Antibody Fv design against a gammaproteobacterial HTH cro/C1-type domain-containing protein

Target, the HTH cro/C1-type domain-containing protein: MTICNNCLSKSIEVLSAQETVKYKGKEIPFLIEYSLCSDCAHEFVSSEQVSNNDTRLRDYKKSIDGLLTSEEIRQARRQLKLTQEQASLVFGGGKNAFSKYERDEVSQSKAMDKLIRTCLHHPGAFKDLLQDAGISERT

Starting Fv, numbered sequentially along each chain: VH: EVQLVESGGGLVQPGGSLRLSCAASGFSVFKSAIHWVRQAPGKGLEWVGWIYRSIGATDYADSVKGRFTISADTSKNTAYLQMNSLRAEDTAVYYCARSYNALDYWGQGTLVTVSS VL: DIQMTQSPSSLSASVGDRVTITCRASQDIYNELAWYQQKPGKAPKLLIYSASKLASGVPSRFSGSGSGTDFTLTISSLQPEDFATYYCQQDQIIPFTFGQGTKVEIK

Predicted structure:
Amino acid sequence: MTICNNCLSKSIEVLSAQETVKYKGKEIPFLIEYSLCSDCAHEFVSSEQVSNNDTRLRDYKKSIDGLLTSEEIRQARRQLKLTQEQASLVFGGGKNAFSKYERDEVSQSKAMDKLIRTCLHHPGAFKDLLQDAGISERT
Amino acid sequence: EVQLVESGGGLVQPGGSLRLSCAASGFSVFKSAIHWVRQAPGKGLEWVGWIYRSIGATDYADSVKGRFTISADTSKNTAYLQMNSLRAEDTAVYYCARSYNALDYWGQGTLVTVSS
Amino acid sequence: DIQMTQSPSSLSASVGDRVTITCRASQDIYNELAWYQQKPGKAPKLLIYSASKLASGVPSRFSGSGSGTDFTLTISSLQPEDFATYYCQQDQIIPFTFGQGTKVEIK
Repeated sequence: MTICNNCLSKSIEVLSAQETVKYKGKEIPFLIEYSLCSDCAHEFVSSEQVSNNDTRLRDYKKSIDGLLTSEEIRQARRQLKLTQEQASLVFGGGKNAFSKYERDEVSQSKAMDKLIRTCLHHPGAFKDLLQDAGISERT
Repeated sequence: EVQLVESGGGLVQPGGSLRLSCAASGFSVFKSAIHWVRQAPGKGLEWVGWIYRSIGATDYADSVKGRFTISADTSKNTAYLQMNSLRAEDTAVYYCARSYNALDYWGQGTLVTVSS
Repeated sequence: DIQMTQSPSSLSASVGDRVTITCRASQDIYNELAWYQQKPGKAPKLLIYSASKLASGVPSRFSGSGSGTDFTLTISSLQPEDFATYYCQQDQIIPFTFGQGTKVEIK
């Protein structure tokens, strides 16, 4: 439960505001989530809100960088019939890599991004990677 | 506000063809996964297939693979379900739905009846 | 394909009752499960995603739990408007299969 850090009130309203973030010379229109104390009108961003705002902002940065967004990675993996763990085995990046990409905790490398896209569009390449990883195609 | 509206359902003979439309508003069909889900009268939900244009993904349930084709026209913000070689068991209400996390917005459905 | 089995197929309950519906996946789907409510003549409505996350606008009396193969939808205090059929769906990998549904009848 969030408490106002100015007056200790529990009367907290969660709000959104339109902000503009600059990234690599482009302006990102971004809805930032923040808190308002109804009792003293103090505005603040909780630590959870900071994390969630950063996560949402990462997809805009991914788009500017030409990378698949978190949802696009999730859907690509599901199209390829891979669990998150299997995707990490097939594409590399460590056991939790795809969990992190899909939660926007980290951005995938450009090489990883190109590999995922290649497998989506070239079934033969994907089948080779499945065989290298020892994973059978699912029915 | 996000909306999906299906159209194009009707009565068709076995072996016939029909094209359903899913007109979307409030979001981009290019940047979102669009699913088709059907429900035979008195029966449960059955996933038919999906399209996600921005990643180039399209796939189908085995029951319709080779007969149905999903496409999208981004200039009209509309997805389509082309149904060929229709069978009696294809009789159902057909829904289109957007996926973000899960199927968060659904159309109202359009009825397809395949009968002699 | 991943089969989803719901239990029970139907149930009757009184207003105010706690109602529990279960869904079992034929293989480990982690938390990639959604719950939908469908009222007669209407499109399904998303209730729960990622096994336990409440969809926007859904009353807090609905909750989801589970991981792996066994999942539960709970209605803590059944209301008259909760008369509907409930479906689970695995959304881990295509094809995104649904359970057969659970019809909840009031009284």

All structures and binding outcomes here came from prediction, and none was measured.

Round 1. Upon heavy-chain I55V and light-chain F96Y, the complex was predicted to form less readily than with the starting design. In CDR-H2, the shorter Val55 lost packing against target Gln75 and a backbone hydrogen bond to His121. In CDR-L3, Tyr96 added hydrogen bonds to target Gln75 and Arg78, but these did not rescue the pair, and both changes were dropped.

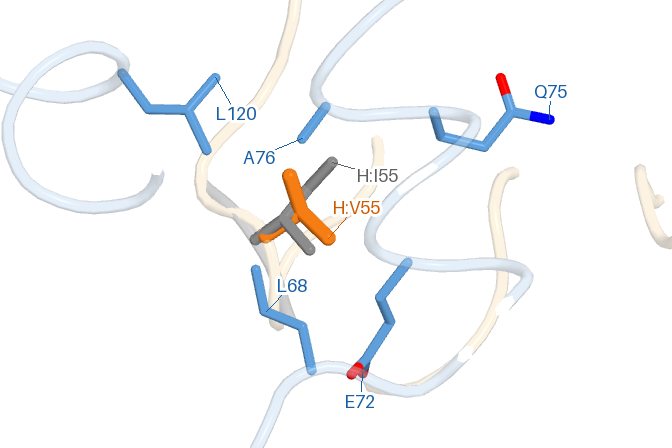
Heavy-chain I55V near target Glu72, Gln75 and Ala76, with the old side chain gray, the new orange and target residues blue. Dashes in these pictures mark polar contacts in a single prediction; the discussion ignores those that don't recur across predictions.

Round 2. In this model, heavy-chain Y100S with light-chain I93L appeared to leave binding no better or worse. In CDR-H3, Ser100 gave up the tyrosine's packing against target Glu71, although heavy-chain Tyr52 picked up that residue, perhaps compensating. Light-chain Leu93 kept target Lys81 and Leu82 but lost Arg138. The starting design stayed.

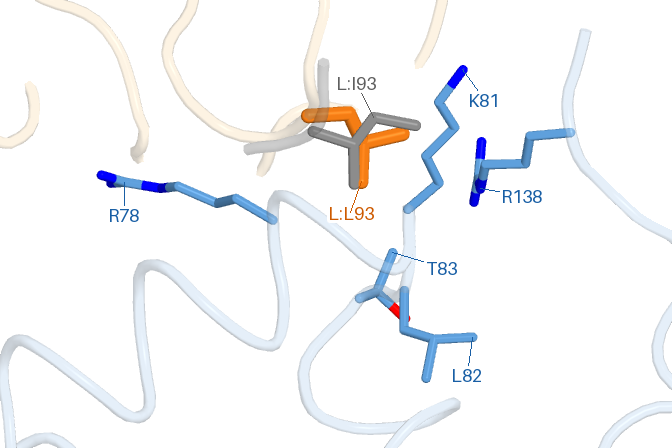
Light-chain I93L near target Lys81, Leu82 and Arg138.

Round 3. Light-chain Q92D and I93V rendered the binder far less sticky in the prediction. In CDR-L3, Gln92 had only grazed the target, while Ile93 had rested against target Lys81, Leu82 and Arg138. The variant could not be placed reliably, leaving no new contacts to explain the loss, and it was discarded.

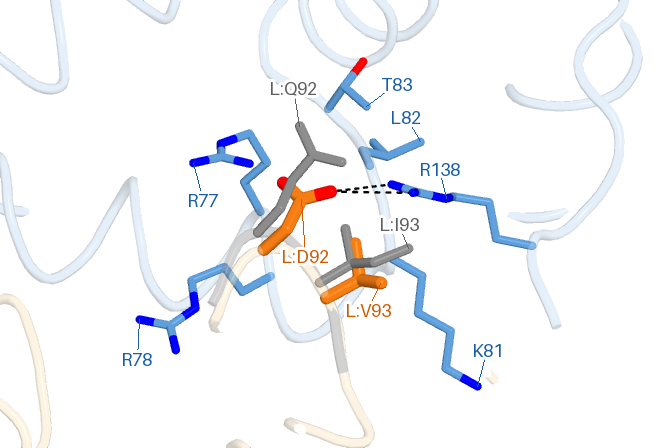
Light-chain Q92D and I93V near target Arg77, Lys81 and Arg138.

Round 4. The modeled complex suggested that heavy-chain F30Y tightened binding, making this the best design so far. Neither ring at this CDR-H1 position touched the target steadily, so the effect was probably indirect. Neighboring heavy-chain Lys31 gained a salt bridge to target Glu72, and light-chain Asp91 gained packing against target Arg78.

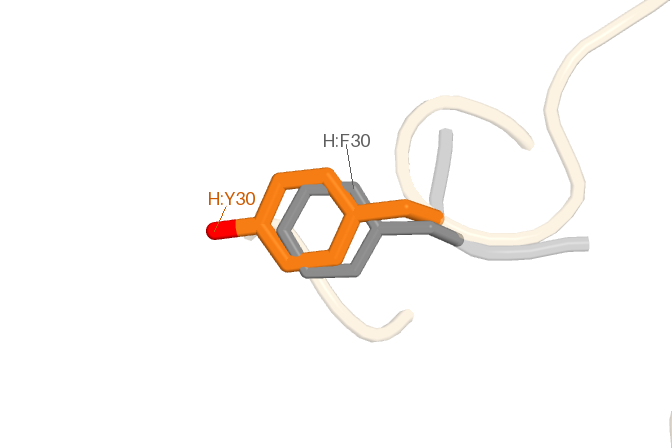
Heavy-chain F30Y, with no target residue close enough to draw.

Round 5. Introducing heavy-chain D59G and light-chain E32L gave a steep decline in predicted binding. In CDR-L1, Glu32 had formed salt bridges with target Arg77 and Arg78, which leucine cannot make, whereas heavy-chain Asp59 had only brushed target Gln79. The lost bridges were a plausible cause, but no dependable structure emerged to check this. Neither change was kept.

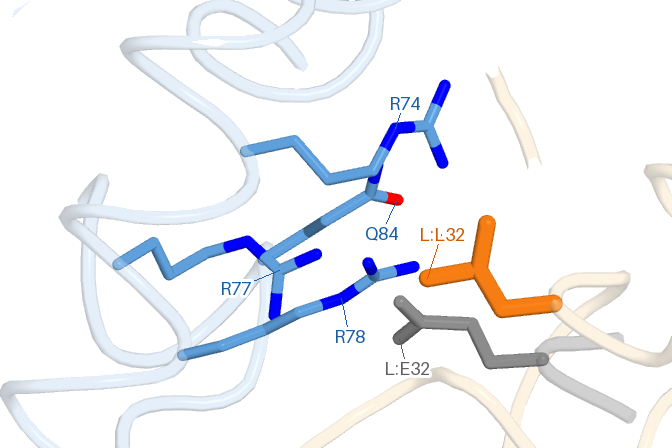
Light-chain E32L near target Arg74, Arg77 and Arg78.

Round 6. The modeled complex bearing heavy-chain Y52R was likely much looser than with the best design so far. The CDR-H2 tyrosine had lain against target Glu72 and Gln75. Arginine kept only Gln75, and the salt bridge from heavy-chain Lys31 to target Glu72 disappeared. Despite the nearby acid, a ring apparently suited this spot better than a positive charge, and tyrosine stayed.

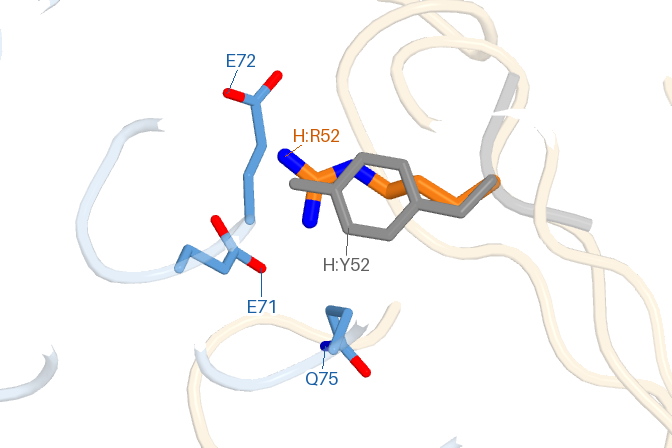
Heavy-chain Y52R near target Glu71, Glu72 and Gln75.

Round 7. Upon heavy-chain A57S and light-chain I93L, the computed complex formed less readily. Both positions kept their partners, but backbone hydrogen bonds to target Arg77, Arg78 and Gln79 were lost elsewhere, suggesting that the loops had shifted. Neither change could be blamed alone, and both were dropped.

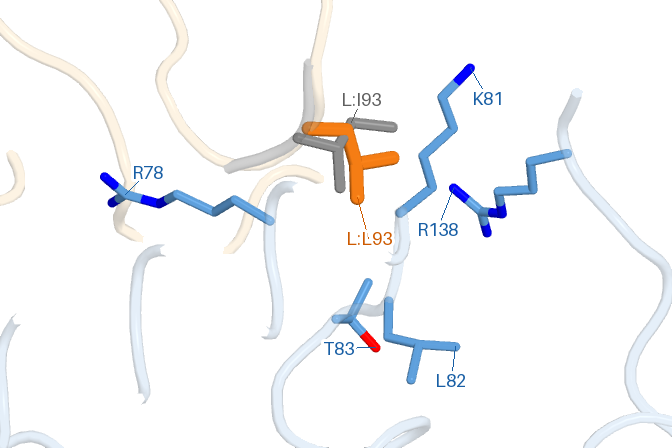
Light-chain I93L near target Arg78, Lys81 and Leu82.

Round 8. In this model, heavy-chain T58K with light-chain Q92L appeared to leave the binder worse at binding. Heavy-chain Lys58 retained the backbone hydrogen bond to target Gln79, and light-chain Leu92 retained the contacts with target Arg77 and Thr83. The contacts did not explain the decline, and the pair was set aside.

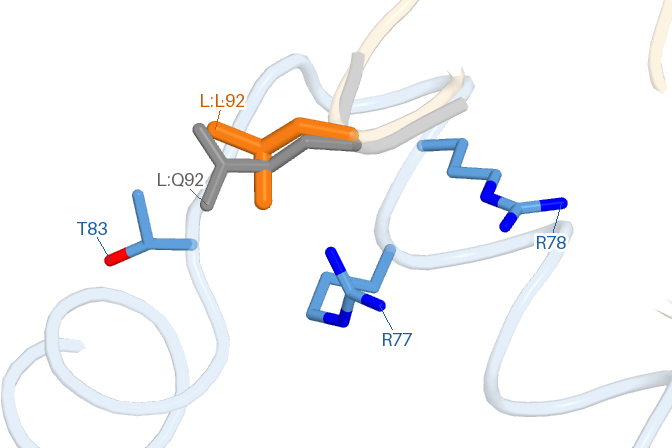
Light-chain Q92L near target Arg77, Arg78 and Thr83.

Round 9. Heavy-chain K31Y and light-chain E32D were predicted to render the binder far less sticky. Both altered salt-bridge partners: heavy-chain Lys31 had paired with target Glu72, and light-chain Glu32 with target Arg77 and Arg78. Tyrosine lacks the charge and aspartate may have lacked the reach, though no trustworthy arrangement was found. Both changes were rejected.

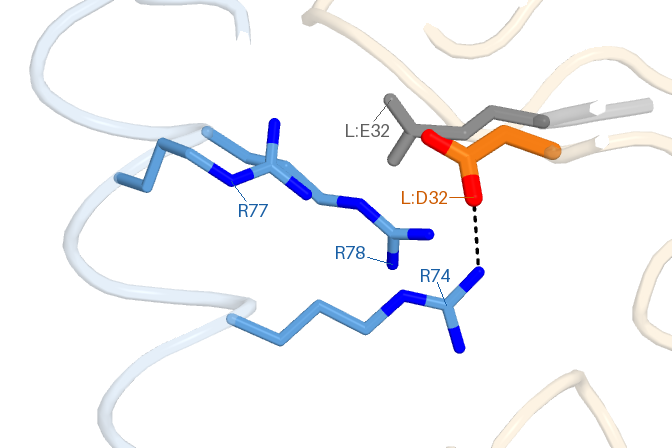
Light-chain E32D near target Arg74, Arg77 and Arg78.

Round 10. The modeled complex suggested that heavy-chain S32A with light-chain F96W tightened binding, and both were carried forward. Heavy-chain position 32 made no steady contact before or after. Light-chain Trp96 lay against target Arg78 as phenylalanine had, perhaps offering the cation a broader aromatic face. Heavy-chain Asn101 also gained contacts with target Arg74 and Gln75. The credit belonged to the pair.

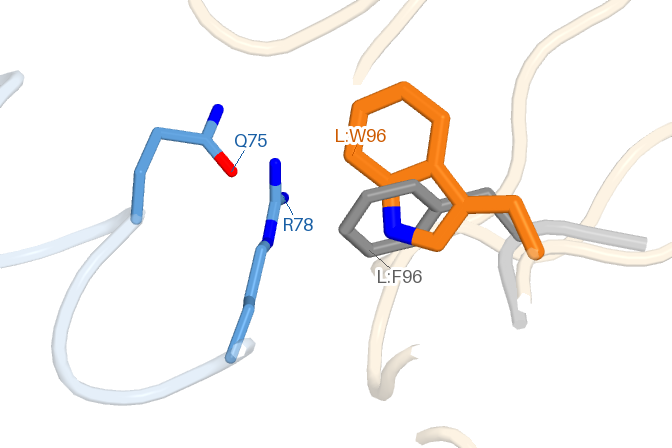
Light-chain F96W near target Gln75 and Arg78.

Round 11. Introducing heavy-chain G56N and Y100R brought a large decline in predicted binding. Heavy-chain Asn56 packed against target His121, which glycine had hardly reached, but heavy-chain Arg100 lost the ring's packing against target Glu71. Its neighbor Asn101 lost contacts with target Glu71, Arg74 and Gln75, suggesting a disturbed CDR-H3. Neither change was kept.

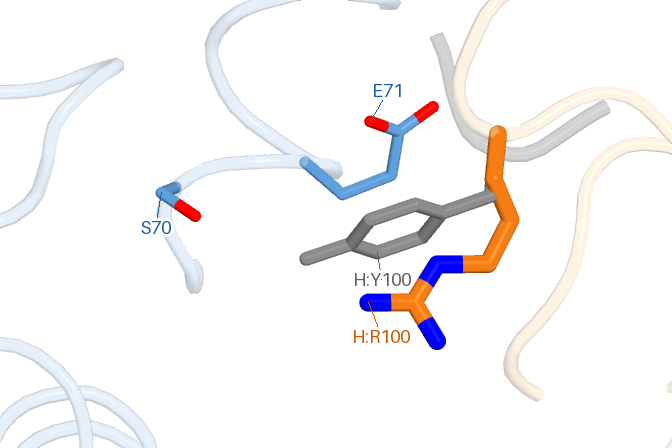
Heavy-chain Y100R near target Ser70 and Glu71.

Round 12. The predicted complex bearing heavy-chain A57Y was likely far looser than with the best design so far. The small CDR-H2 alanine had sat against target Gln79, and with tyrosine the binder found no convincing placement. The ring was probably too bulky there, and the change was discarded.

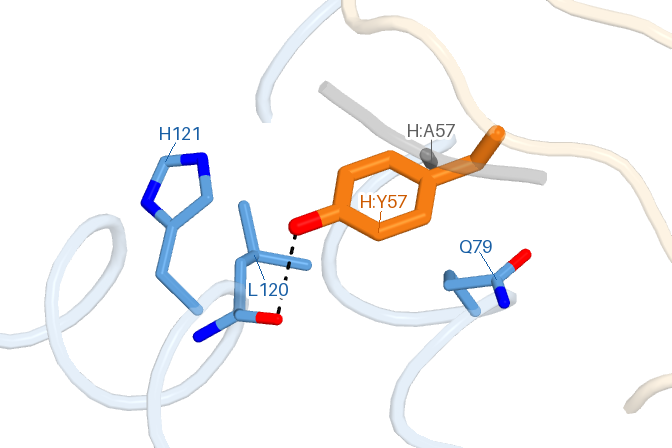
Heavy-chain A57Y near target Gln79, Leu120 and His121.

Round 13. Upon heavy-chain A33G and A57V, the modeled complex formed more readily, giving a new best design so far. Heavy-chain Val57 kept alanine's contact with target Gln79 and also reached the hydrophobic Leu120, while heavy-chain Asp59 gained a hydrogen bond to target Gln79. Valine plausibly filled a small space, although heavy-chain Gly33, with no steady contact before or after the change, may have helped indirectly.

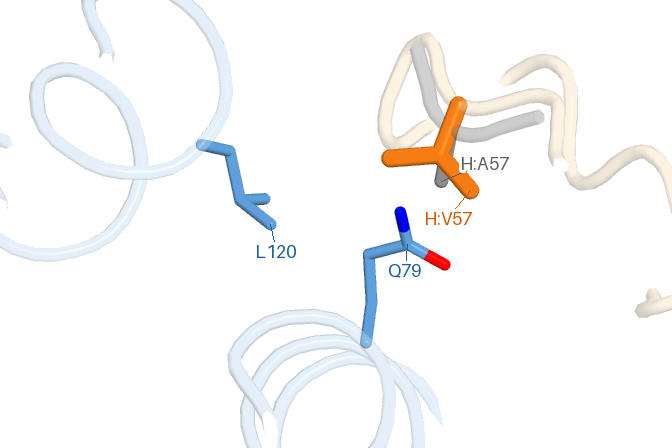
Heavy-chain A57V near target Gln79 and Leu120.

Round 14. In this model, heavy-chain I55T with light-chain I94V appeared to leave binding worse. The smaller, more polar heavy-chain Thr55 lost packing against target Ala76. Light-chain Val94 preserved isoleucine's contacts, but nearby Trp96 of the same chain came away from target Arg78. Thinner packing was a possible cause, and both isoleucines stayed.

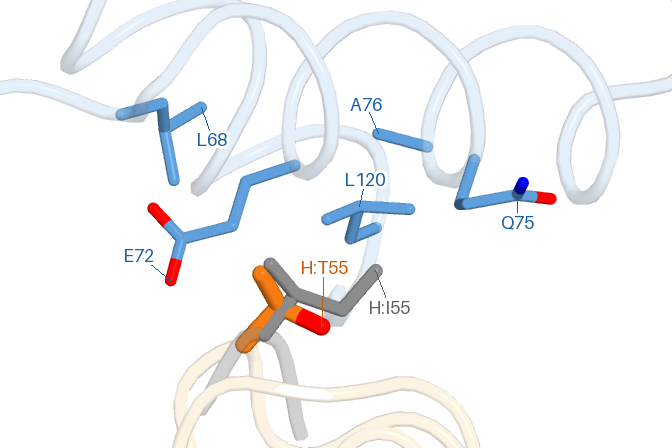
Heavy-chain I55T near target Glu72, Gln75 and Ala76.

Round 15. Heavy-chain Y100R and light-chain I93V rendered the modeled binder less sticky. As in round 11, heavy-chain Arg100 lost packing against target Glu71, and heavy-chain Asn101 lost the same contacts, which pointed toward the arginine without isolating it. Light-chain Val93 kept target Lys81 but no longer reached Arg138. Both changes were dropped.

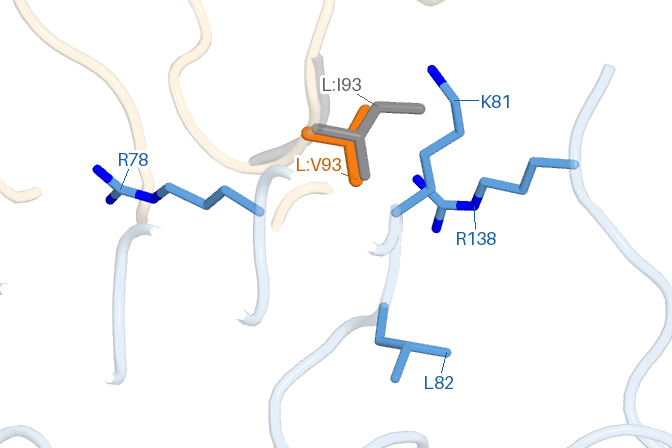
Light-chain I93V near target Lys81 and Arg138.

Round 16. The computed complex bearing heavy-chain Y52R and light-chain E32F was likely much looser than with the best design so far. The pair removed both the ring lying against target Glu72 and Gln75 and the acid bridging target Arg77 and Arg78. No reliable structure resulted, and the variant was rejected.

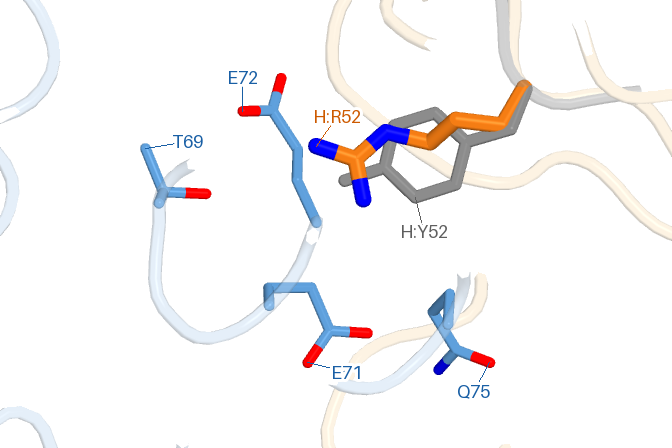
Heavy-chain Y52R, laid onto the earlier design's pose, near target Glu71, Glu72 and Gln75.

The best design overall came from round 13 and was predicted to bind far better than the start. It carried heavy-chain F30Y, S32A, A33G and A57V, plus light-chain F96W.

Final sequence: VH: EVQLVESGGGLVQPGGSLRLSCAASGFSVYKAGIHWVRQAPGKGLEWVGWIYRSIGVTDYADSVKGRFTISADTSKNTAYLQMNSLRAEDTAVYYCARSYNALDYWGQGTLVTVSS VL: DIQMTQSPSSLSASVGDRVTITCRASQDIYNELAWYQQKPGKAPKLLIYSASKLASGVPSRFSGSGSGTDFTLTISSLQPEDFATYYCQQDQIIPWTFGQGTKVEIK

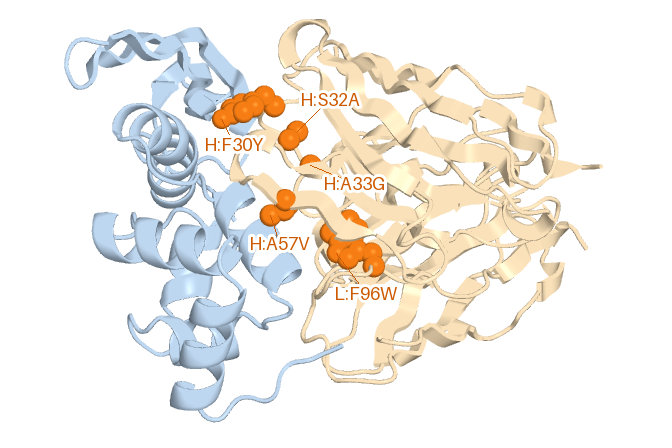
The final complex, with the target pale blue, the binder pale orange and side chains differing from the start as orange spheres.

The predictions favored a binder that gripped the target helix from Glu71 to Gln79 with matched charges and broad rings. Light-chain Glu32 and Asp91 supplied acids for target Arg77 and Arg78, and heavy-chain Lys31 a base for target Glu72. Aromatic heavy-chain Trp50 and Tyr52 and light-chain Trp96 covered the helix, while heavy-chain Asn101 and light-chain Ile94 held it through backbone hydrogen bonds. Branched hydrophobic side chains were favored around these, with isoleucine at heavy-chain 55 and light-chain 93 and valine at heavy-chain 57. Tyrosine was preferred at heavy-chain 30, outside the contact surface.

The predictions most clearly disfavored arginine at heavy-chain 52 and tyrosine at heavy-chain 57, each tested alone. Paired changes also argued against replacing light-chain Glu32, even with aspartate, shortening the interface isoleucines, or placing arginine at heavy-chain 100, where serine had seemed tolerable.